# Side-chain changes in a nanobody against a CRISPR-associated protein

The starting design was a 122-residue nanobody, set against a CRISPR-associated protein from Bacillota, possibly a single domain of it. All structures and binding outcomes here came from computational prediction, not measurement.

Target: MSWRTVVVTRRAKVSYSLGYMVIRGEETHRIFMDEIQTVLLESTAISLTTSWLNQCMQRKIKIIFCDEKRNPRGELISYAGSCDASRCLRKQIAWSPARKEQVWQRIVSEKIRKQAEVLFLYIERYRI

Starting nanobody: QVQLVESGGGLVQAGGSLRLSCAASGLTFSTNDSGWFRQAPGKEREFVAAIDPGGDTEYADSVKGRFTISRDNSKNTQYLQMNSLKPEDTAVYYCAADYLRRDSGYSVTTYWGQGTQVTVSS

Structure prediction before any mutation:
Amino acid sequence: MSWRTVVVTRRAKVSYSLGYMVIRGEETHRIFMDEIQTVLLESTAISLTTSWLNQCMQRKIKIIFCDEKRNPRGELISYAGSCDASRCLRKQIAWSPARKEQVWQRIVSEKIRKQAEVLFLYIERYRI
Amino acid sequence: QVQLVESGGGLVQAGGSLRLSCAASGLTFSTNDSGWFRQAPGKEREFVAAIDPGGDTEYADSVKGRFTISRDNSKNTQYLQMNSLKPEDTAVYYCAADYLRRDSGYSVTTYWGQGTQVTVSS
């Protein structure tokens, strides 16, 4: 069972190696990833590897990103974790045809909007 | 598929030396991070040493200057030379290696050996 919240407060490189989250800053810290529930990246001076991010997503570890004032601004969400979408579609089948069409158009519009928001956030980050 | 097999453990007097070996099949040490961890009874598993594909090494503070990790790419084997052994080094030592799966997903999986017992008596 994962239980640990990890807060990275200072300049560091965060990577994955040998089952551990490896945080290299002034000191090197290794944290067994199966114990981690949440990671808060409090500084904007943190570099990450995509290998570590992928491992977080596989383990359903929540990652929270902060701005320069240490305010939480976003989190990473895995597409593979939205199994409720199938369940929502099954419930919608019990509605009238007109109701189903109206709700479906809204769901599609929201998915398109969220995908654009995610892409926009990545573009803004990589400009720095 | 992937197998890591440790050897070289045993009983040794304090101040003595041992060399642990880890032979791999199904993955290549020269292209993956690898290393050694240890676990004493009732304690958490702790990092001992690691070596990356470029040959850069890292050690826990408790073993620096006494232990040396190395790799023989022709035998696909990594080694842990343990000198000036202390009773505190008594543990089961585990070989570990990362492996990048090229299946869908391109995920890294960490593999572990079964462990080899090292016992240091005073």

Numbering ran sequentially along each chain, without an antibody scheme. The binder sat over the target's Leu18–Gly19 loop and neighbouring strands. In CDR3, Asp98 and Thr110 lay against target Leu18 and hydrogen-bonded to the loop's backbone, with Thr110 also bonding to target Tyr16. Binder Val108 rested on Tyr16, its backbone bonding to Gln55 in a target helix.

Asp33 in CDR1 hydrogen-bonded to target Ser17, and Glu58 in CDR2 formed salt bridges with target Arg24 and Arg30. From the framework, Phe37 covered target Leu18 and Tyr20, and Phe47 leaned on Arg30. Each round changed the best design so far, called the template.

## Round 1: Thr98 and Gly108

Basically, threonine in place of Asp98 with glycine in place of Val108 pushed predicted binding downward. The variant had no reliable pose. It gave up both the carboxylate facing the target's Leu18 backbone and the side chain resting on Tyr16, and either loss could have mattered.

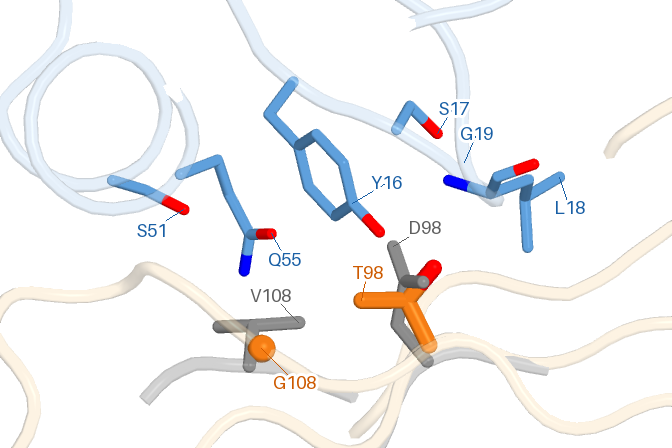
Thr98 and Gly108 overlaid on the template's pose near target Tyr16, Leu18 and Gln55, with old side chains gray, new ones orange and target residues blue. The close-ups each come from a single predicted structure, whose polar contacts are dashed; some don't hold up in repeat predictions, and the text doesn't count them.

## Round 2: Met96

For methionine in place of Ala96, the predicted outcome was a gain of affinity. This CDR3 alanine had only grazed target Leu18, whereas methionine reached both Leu18 and Tyr20, probably filling a hydrophobic gap. Binder Phe37 lost those two partners, while Phe47 gained packing and a backbone hydrogen bond with Tyr20. The variant became the template.

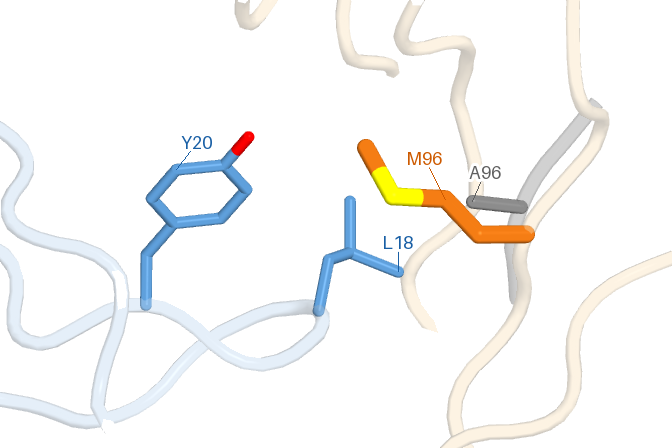
Methionine in place of Ala96, beside target Leu18 and Tyr20.

## Round 3: Leu35 and Ile108

In silico, with leucine in place of Gly35 and isoleucine in place of Val108, affinity declined sharply relative to the template. No dependable pose emerged. Gly35 in CDR1 had just brushed target Leu18, so leucine may have crowded it, though this round could not separate the changes.

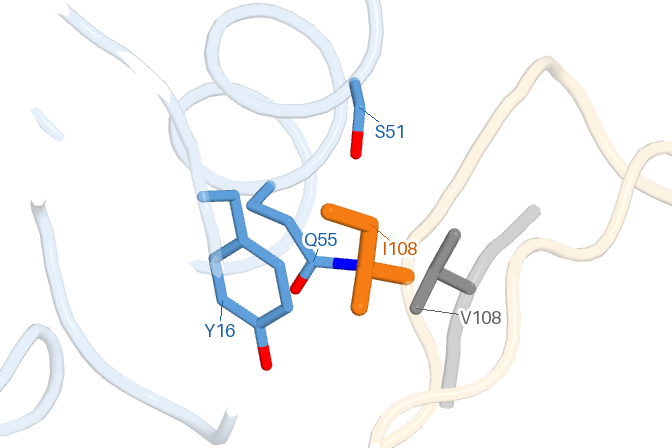
Isoleucine in place of Val108, overlaid on the template's pose near target Tyr16, Ser51 and Gln55.

## Round 4: Glu98

For the binder carrying glutamate in place of Asp98, modelled association was strongly disfavored relative to the template. It could not be placed confidently. The charge was unchanged, which suggested that bonding to the target's Leu18 backbone depended on aspartate's shorter reach.

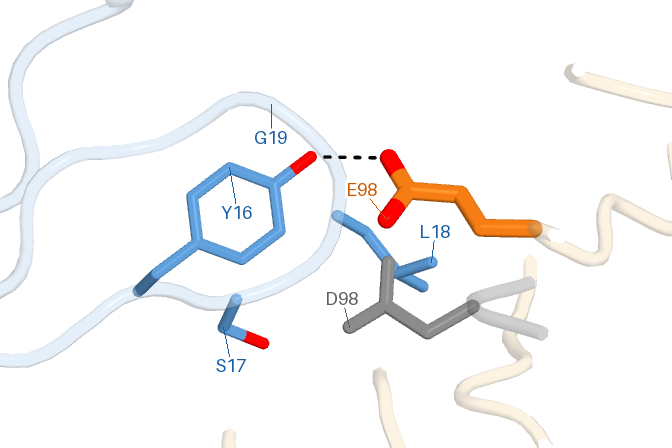
Glutamate in place of Asp98, beside target Tyr16 through Gly19.

## Round 5: Lys35 and Lys58

Lysines in place of Gly35 and Glu58 pushed predicted binding steeply downward. The pose became uncertain. Lys58 put a positive charge where glutamate had paired with target Arg24 and Arg30, and Lys35 added bulk and charge near Leu18. Either could have disrupted the interface.

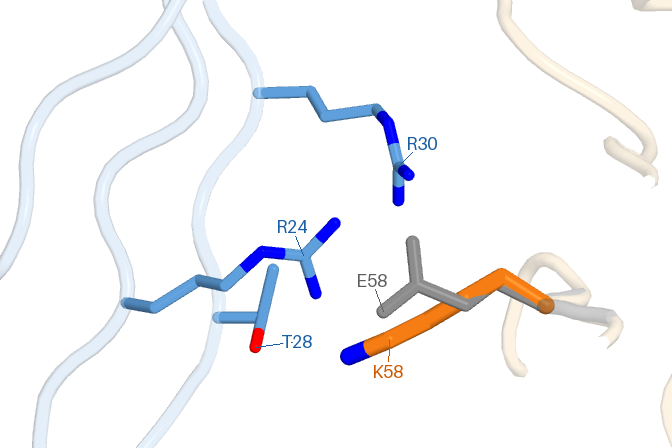
Lysine in place of Glu58, overlaid on the template's pose near target Arg24, Thr28 and Arg30.

## Round 6: Arg35

For arginine in place of Gly35, the predicted outcome was a large loss of affinity. This change alone left no trustworthy pose. Since leucine and lysine here had accompanied similar losses, a lack of room beside target Leu18 seemed the simplest explanation.

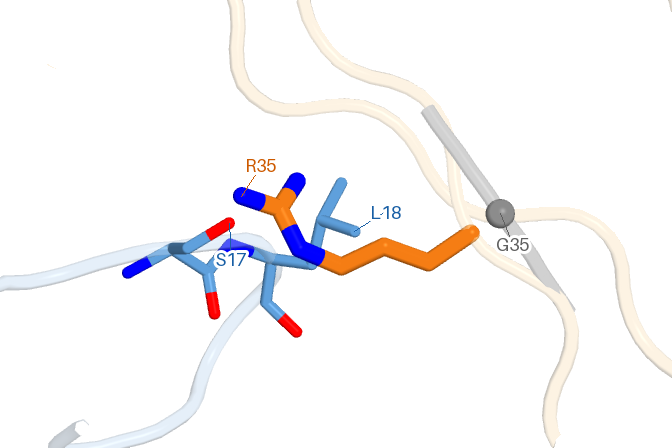
Arginine in place of Gly35, overlaid on the template's pose near target Ser17 and Leu18.

## Round 7: Trp98

With tryptophan in place of Asp98, computed affinity fell far below the template's. No settled pose was found. The large ring offered more hydrophobic surface for target Leu18, but presumably could neither fit aspartate's space nor reproduce its hydrogen bond.

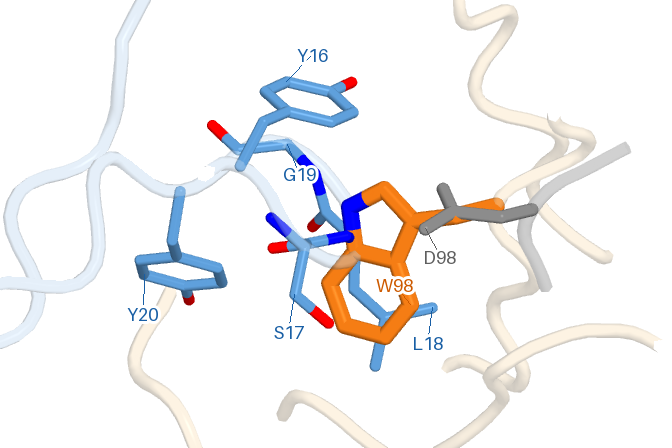
Tryptophan in place of Asp98, overlaid on the template's pose near target Tyr16 through Tyr20.

## Round 8: Met50 and Ile108

For the binder carrying methionine in place of Ala50 and isoleucine in place of Val108, predicted association was favored over the template. Ala50 in CDR2 had hardly reached target Leu18 and Arg30, while methionine settled against Leu18. Ile108 kept valine's contacts with target Tyr16 and Gln55.

Better burial of Leu18 was a plausible cause, although neither change was tested alone, and both were carried forward. Isoleucine's acceptance here also pointed to Leu35 as the likelier problem in round 3.

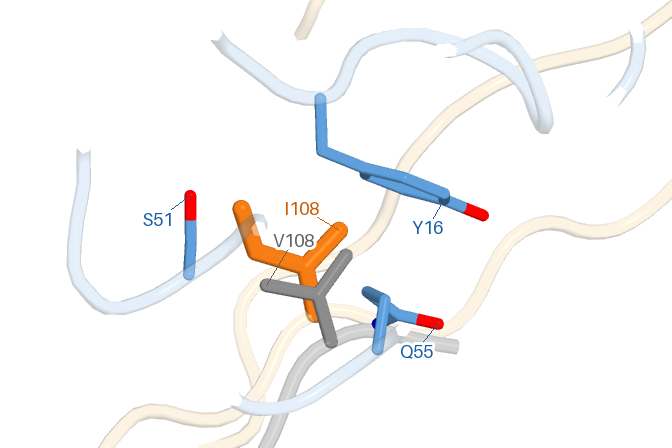
Isoleucine in place of Val108, beside target Tyr16, Ser51 and Gln55.

## Round 9: Arg33 and Pro97

Basically, arginine in place of Asp33 with proline in place of Ala97 drove predicted binding far down. There was no reliable pose. Aspartate had bonded to target Ser17 and lain against Leu18, which Ala97 only skimmed. Arginine reversed the charge and added length, while proline may have distorted the base of CDR3.

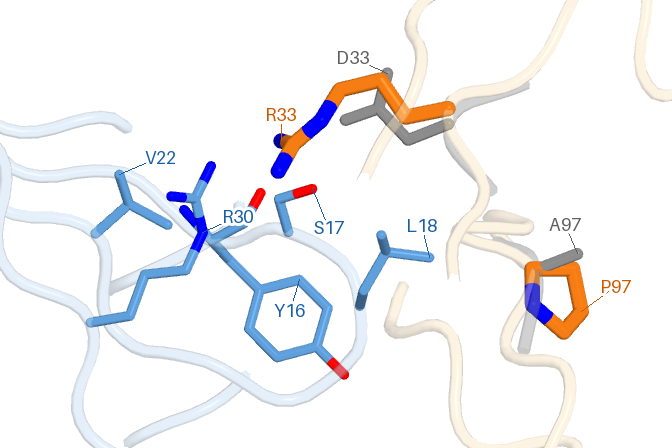
Arg33 and Pro97 overlaid on the template's pose near target Ser17, Leu18 and Arg30.

## Round 10: Asn33 and Asp58

For asparagine in place of Asp33 with aspartate in place of Glu58, the predicted outcome was a large loss of affinity. Asn33 stayed against target Leu18 but lost the bond to Ser17. Asp58 held target Arg30 and lost Arg24, apparently too short to span both. Binder Ile108 also slipped off target Tyr16, so two conservative changes together had cost several contacts.

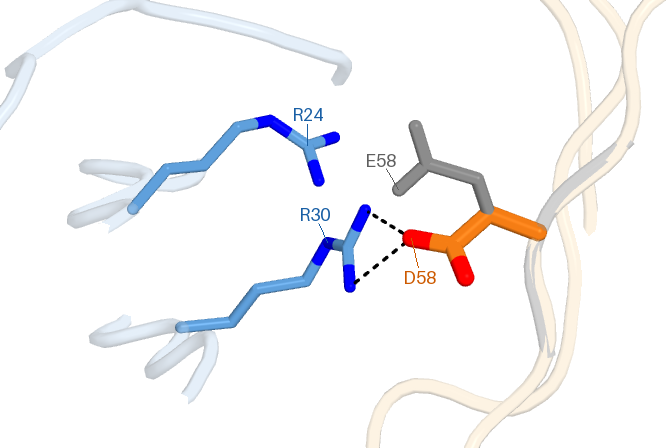
Aspartate in place of Glu58 near target Arg24 and Arg30, with the template overlaid on the new pose.

## Round 11: Met98 and Tyr108

In silico, with methionine in place of Asp98 and tyrosine in place of Ile108, affinity declined steeply. No convincing pose remained. Methionine lacked the carboxylate that had bonded to the target's Leu18 backbone, and tyrosine may have been too bulky beside Tyr16.

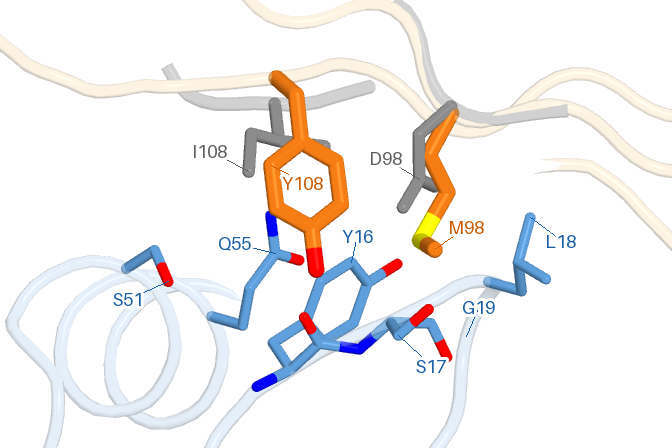
Met98 and Tyr108 overlaid on the template's pose near target Tyr16, Leu18 and Gln55.

## Round 12: Pro100 and Gly106

For the binder carrying proline in place of Leu100 and glycine in place of Tyr106, modelled association was favored over the template. Neither CDR3 position touched the target consistently, before or after, and Ile108 lost its packing against target Tyr16. The contacts did not explain the gain, though an altered loop shape might. Both changes entered the template.

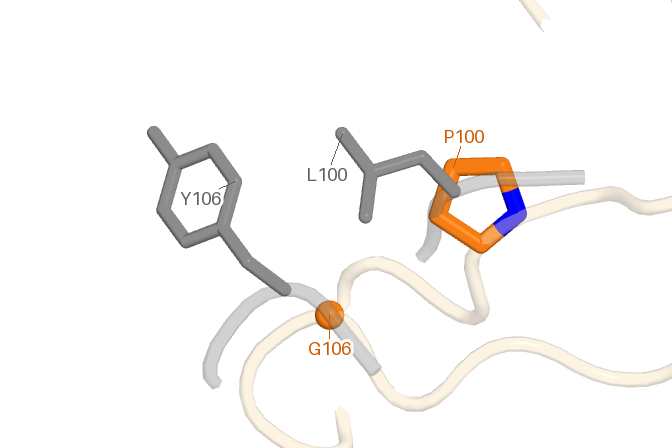
Pro100 and Gly106, with no target residue close enough to be drawn.

## Round 13: Gln98 and Val110

Glutamine in place of Asp98 with valine in place of Thr110 pushed expected binding sharply downward. The pose could not be established. Valine resembled threonine in shape but lacked a hydroxyl, at a position that had bonded to target Tyr16 and the Gly19 backbone. Its effect remained unknown, since every replacement of Asp98 had accompanied a loss.

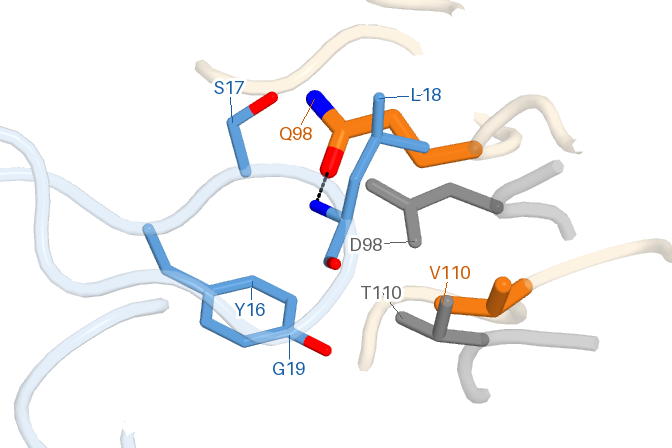
Gln98 and Val110 beside target Tyr16 through Gly19.

## Round 14: Arg107 and Leu108

For arginine in place of Ser107 with leucine in place of Ile108, the predicted outcome was a loss of affinity. Serine had only grazed Asn54 and Gln58 on the target helix, whereas arginine lay against Gln58. Leu108 regained packing on target Tyr16 and kept the backbone bond to Gln55. These added contacts left the decline unexplained.

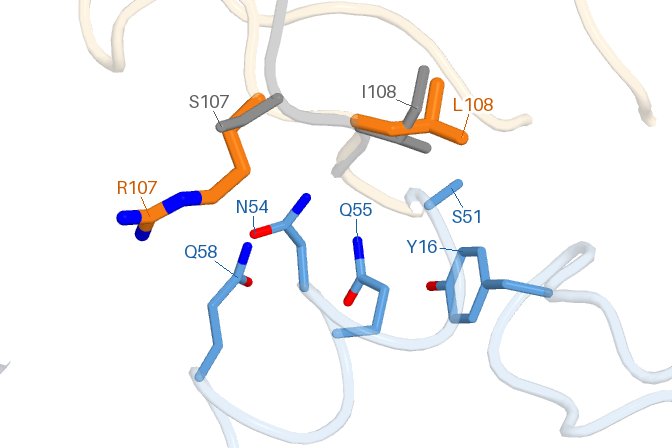
Arg107 and Leu108 beside target Tyr16, Asn54, Gln55 and Gln58.

## Round 15: Asn33 and Asn34

With asparagines in place of Asp33 and Ser34, computed affinity declined relative to the template. This time Asn33 kept both the bond to target Ser17 and the contact with Leu18, and position 34 still scarcely met Leu18. The contacts showed no cause, though removing the negative charge or disturbing CDR1 could have contributed.

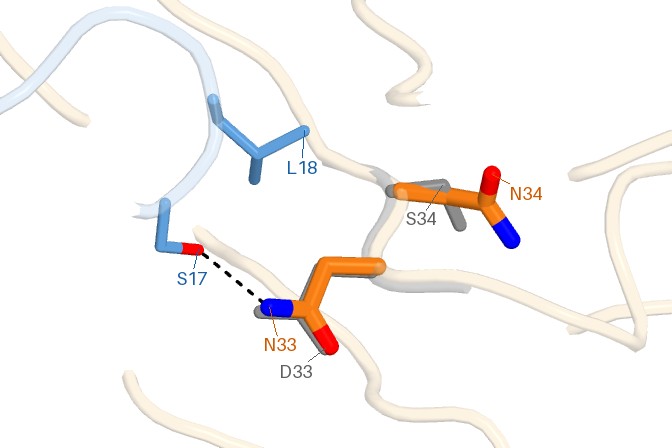
Asn33 and Asn34 beside target Ser17 and Leu18.

## Round 16: Phe97 and Phe107

For the binder carrying phenylalanines in place of Ala97 and Ser107, predicted association was heavily disfavored. It had no dependable pose. The original residues had made only glancing contact, Ala97 with target Leu18 and Ser107 with Asn54 and Gln58. Either ring may have needed more room than was available.

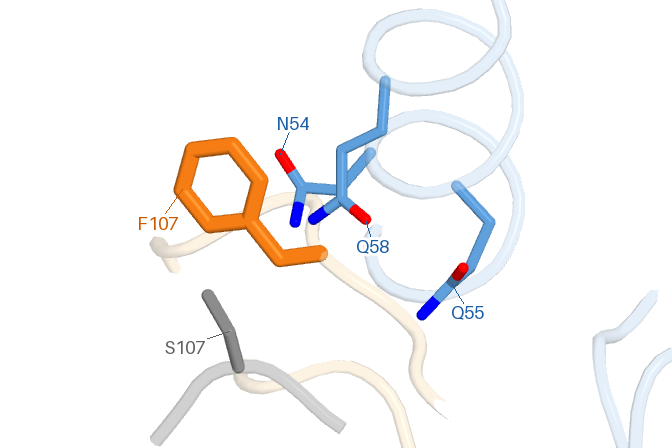
Phenylalanine in place of Ser107, overlaid on the template's pose near target Asn54, Gln55 and Gln58.

## Round 17: Ala33 and Ala96

Basically, alanines in place of Asp33 and Met96 pushed predicted binding downward. Ala33 lost the bond to target Ser17, and both alanines only brushed Leu18. Binder Phe37 returned to target Leu18 and Tyr20, while Phe47 let go of Tyr20. This reversed the rearrangement of round 2 and was consistent with a benefit from Met96, although Ala33 may have shared in the loss.

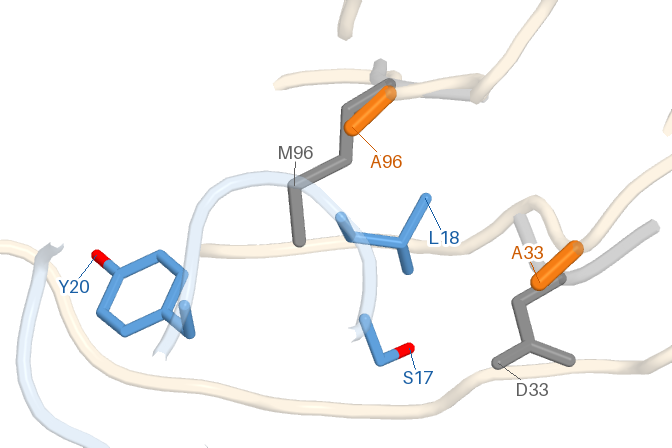
Ala33 and Ala96 beside target Ser17, Leu18 and Tyr20.

## The final design and what the target wanted

The best design came from round 12 and carried Met50, Met96, Pro100, Gly106 and Ile108.

Final nanobody: QVQLVESGGGLVQAGGSLRLSCAASGLTFSTNDSGWFRQAPGKEREFVAMIDPGGDTEYADSVKGRFTISRDNSKNTQYLQMNSLKPEDTAVYYCMADYPRRDSGGSITTYWGQGTQVTVSS

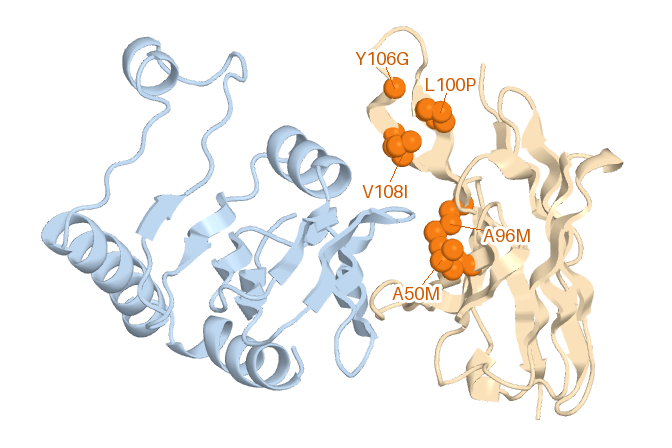
The whole final complex, with the target pale blue, the binder pale orange and side chains differing from the start as orange spheres.

It was predicted to bind far better than the start, with moderate confidence in the interface. In the framework, Arg45 rested on target Phe32, and Glu44 paired with target Arg4 while lying near the like-charged Glu35. Met50 was no longer among the clear contacts.

The predictions favored hydrophobic cover for target Leu18 and Tyr20, best shown by binder Met96 with Phe47 alongside. Around it they favored closely fitted polar groups, above all Asp98 at the target's Leu18 backbone. The best design also retained Asp33 at target Ser17, Glu58 spanning Arg24 and Arg30, and Thr110 at Tyr16 and Gly19, though these were only changed in combination. Valine or isoleucine suited position 108, whose backbone met target Gln55. Met50 with Ile108, and Pro100 with Gly106, were supported only as pairs.

The predictions argued against any side chain at binder position 35 as large as those tried, and against replacing Asp98, even with glutamate. Less certainly, they disfavored shortening Glu58 or reversing its charge, removing the acid at 33, placing proline or phenylalanine at 97, and adding bulk at 107.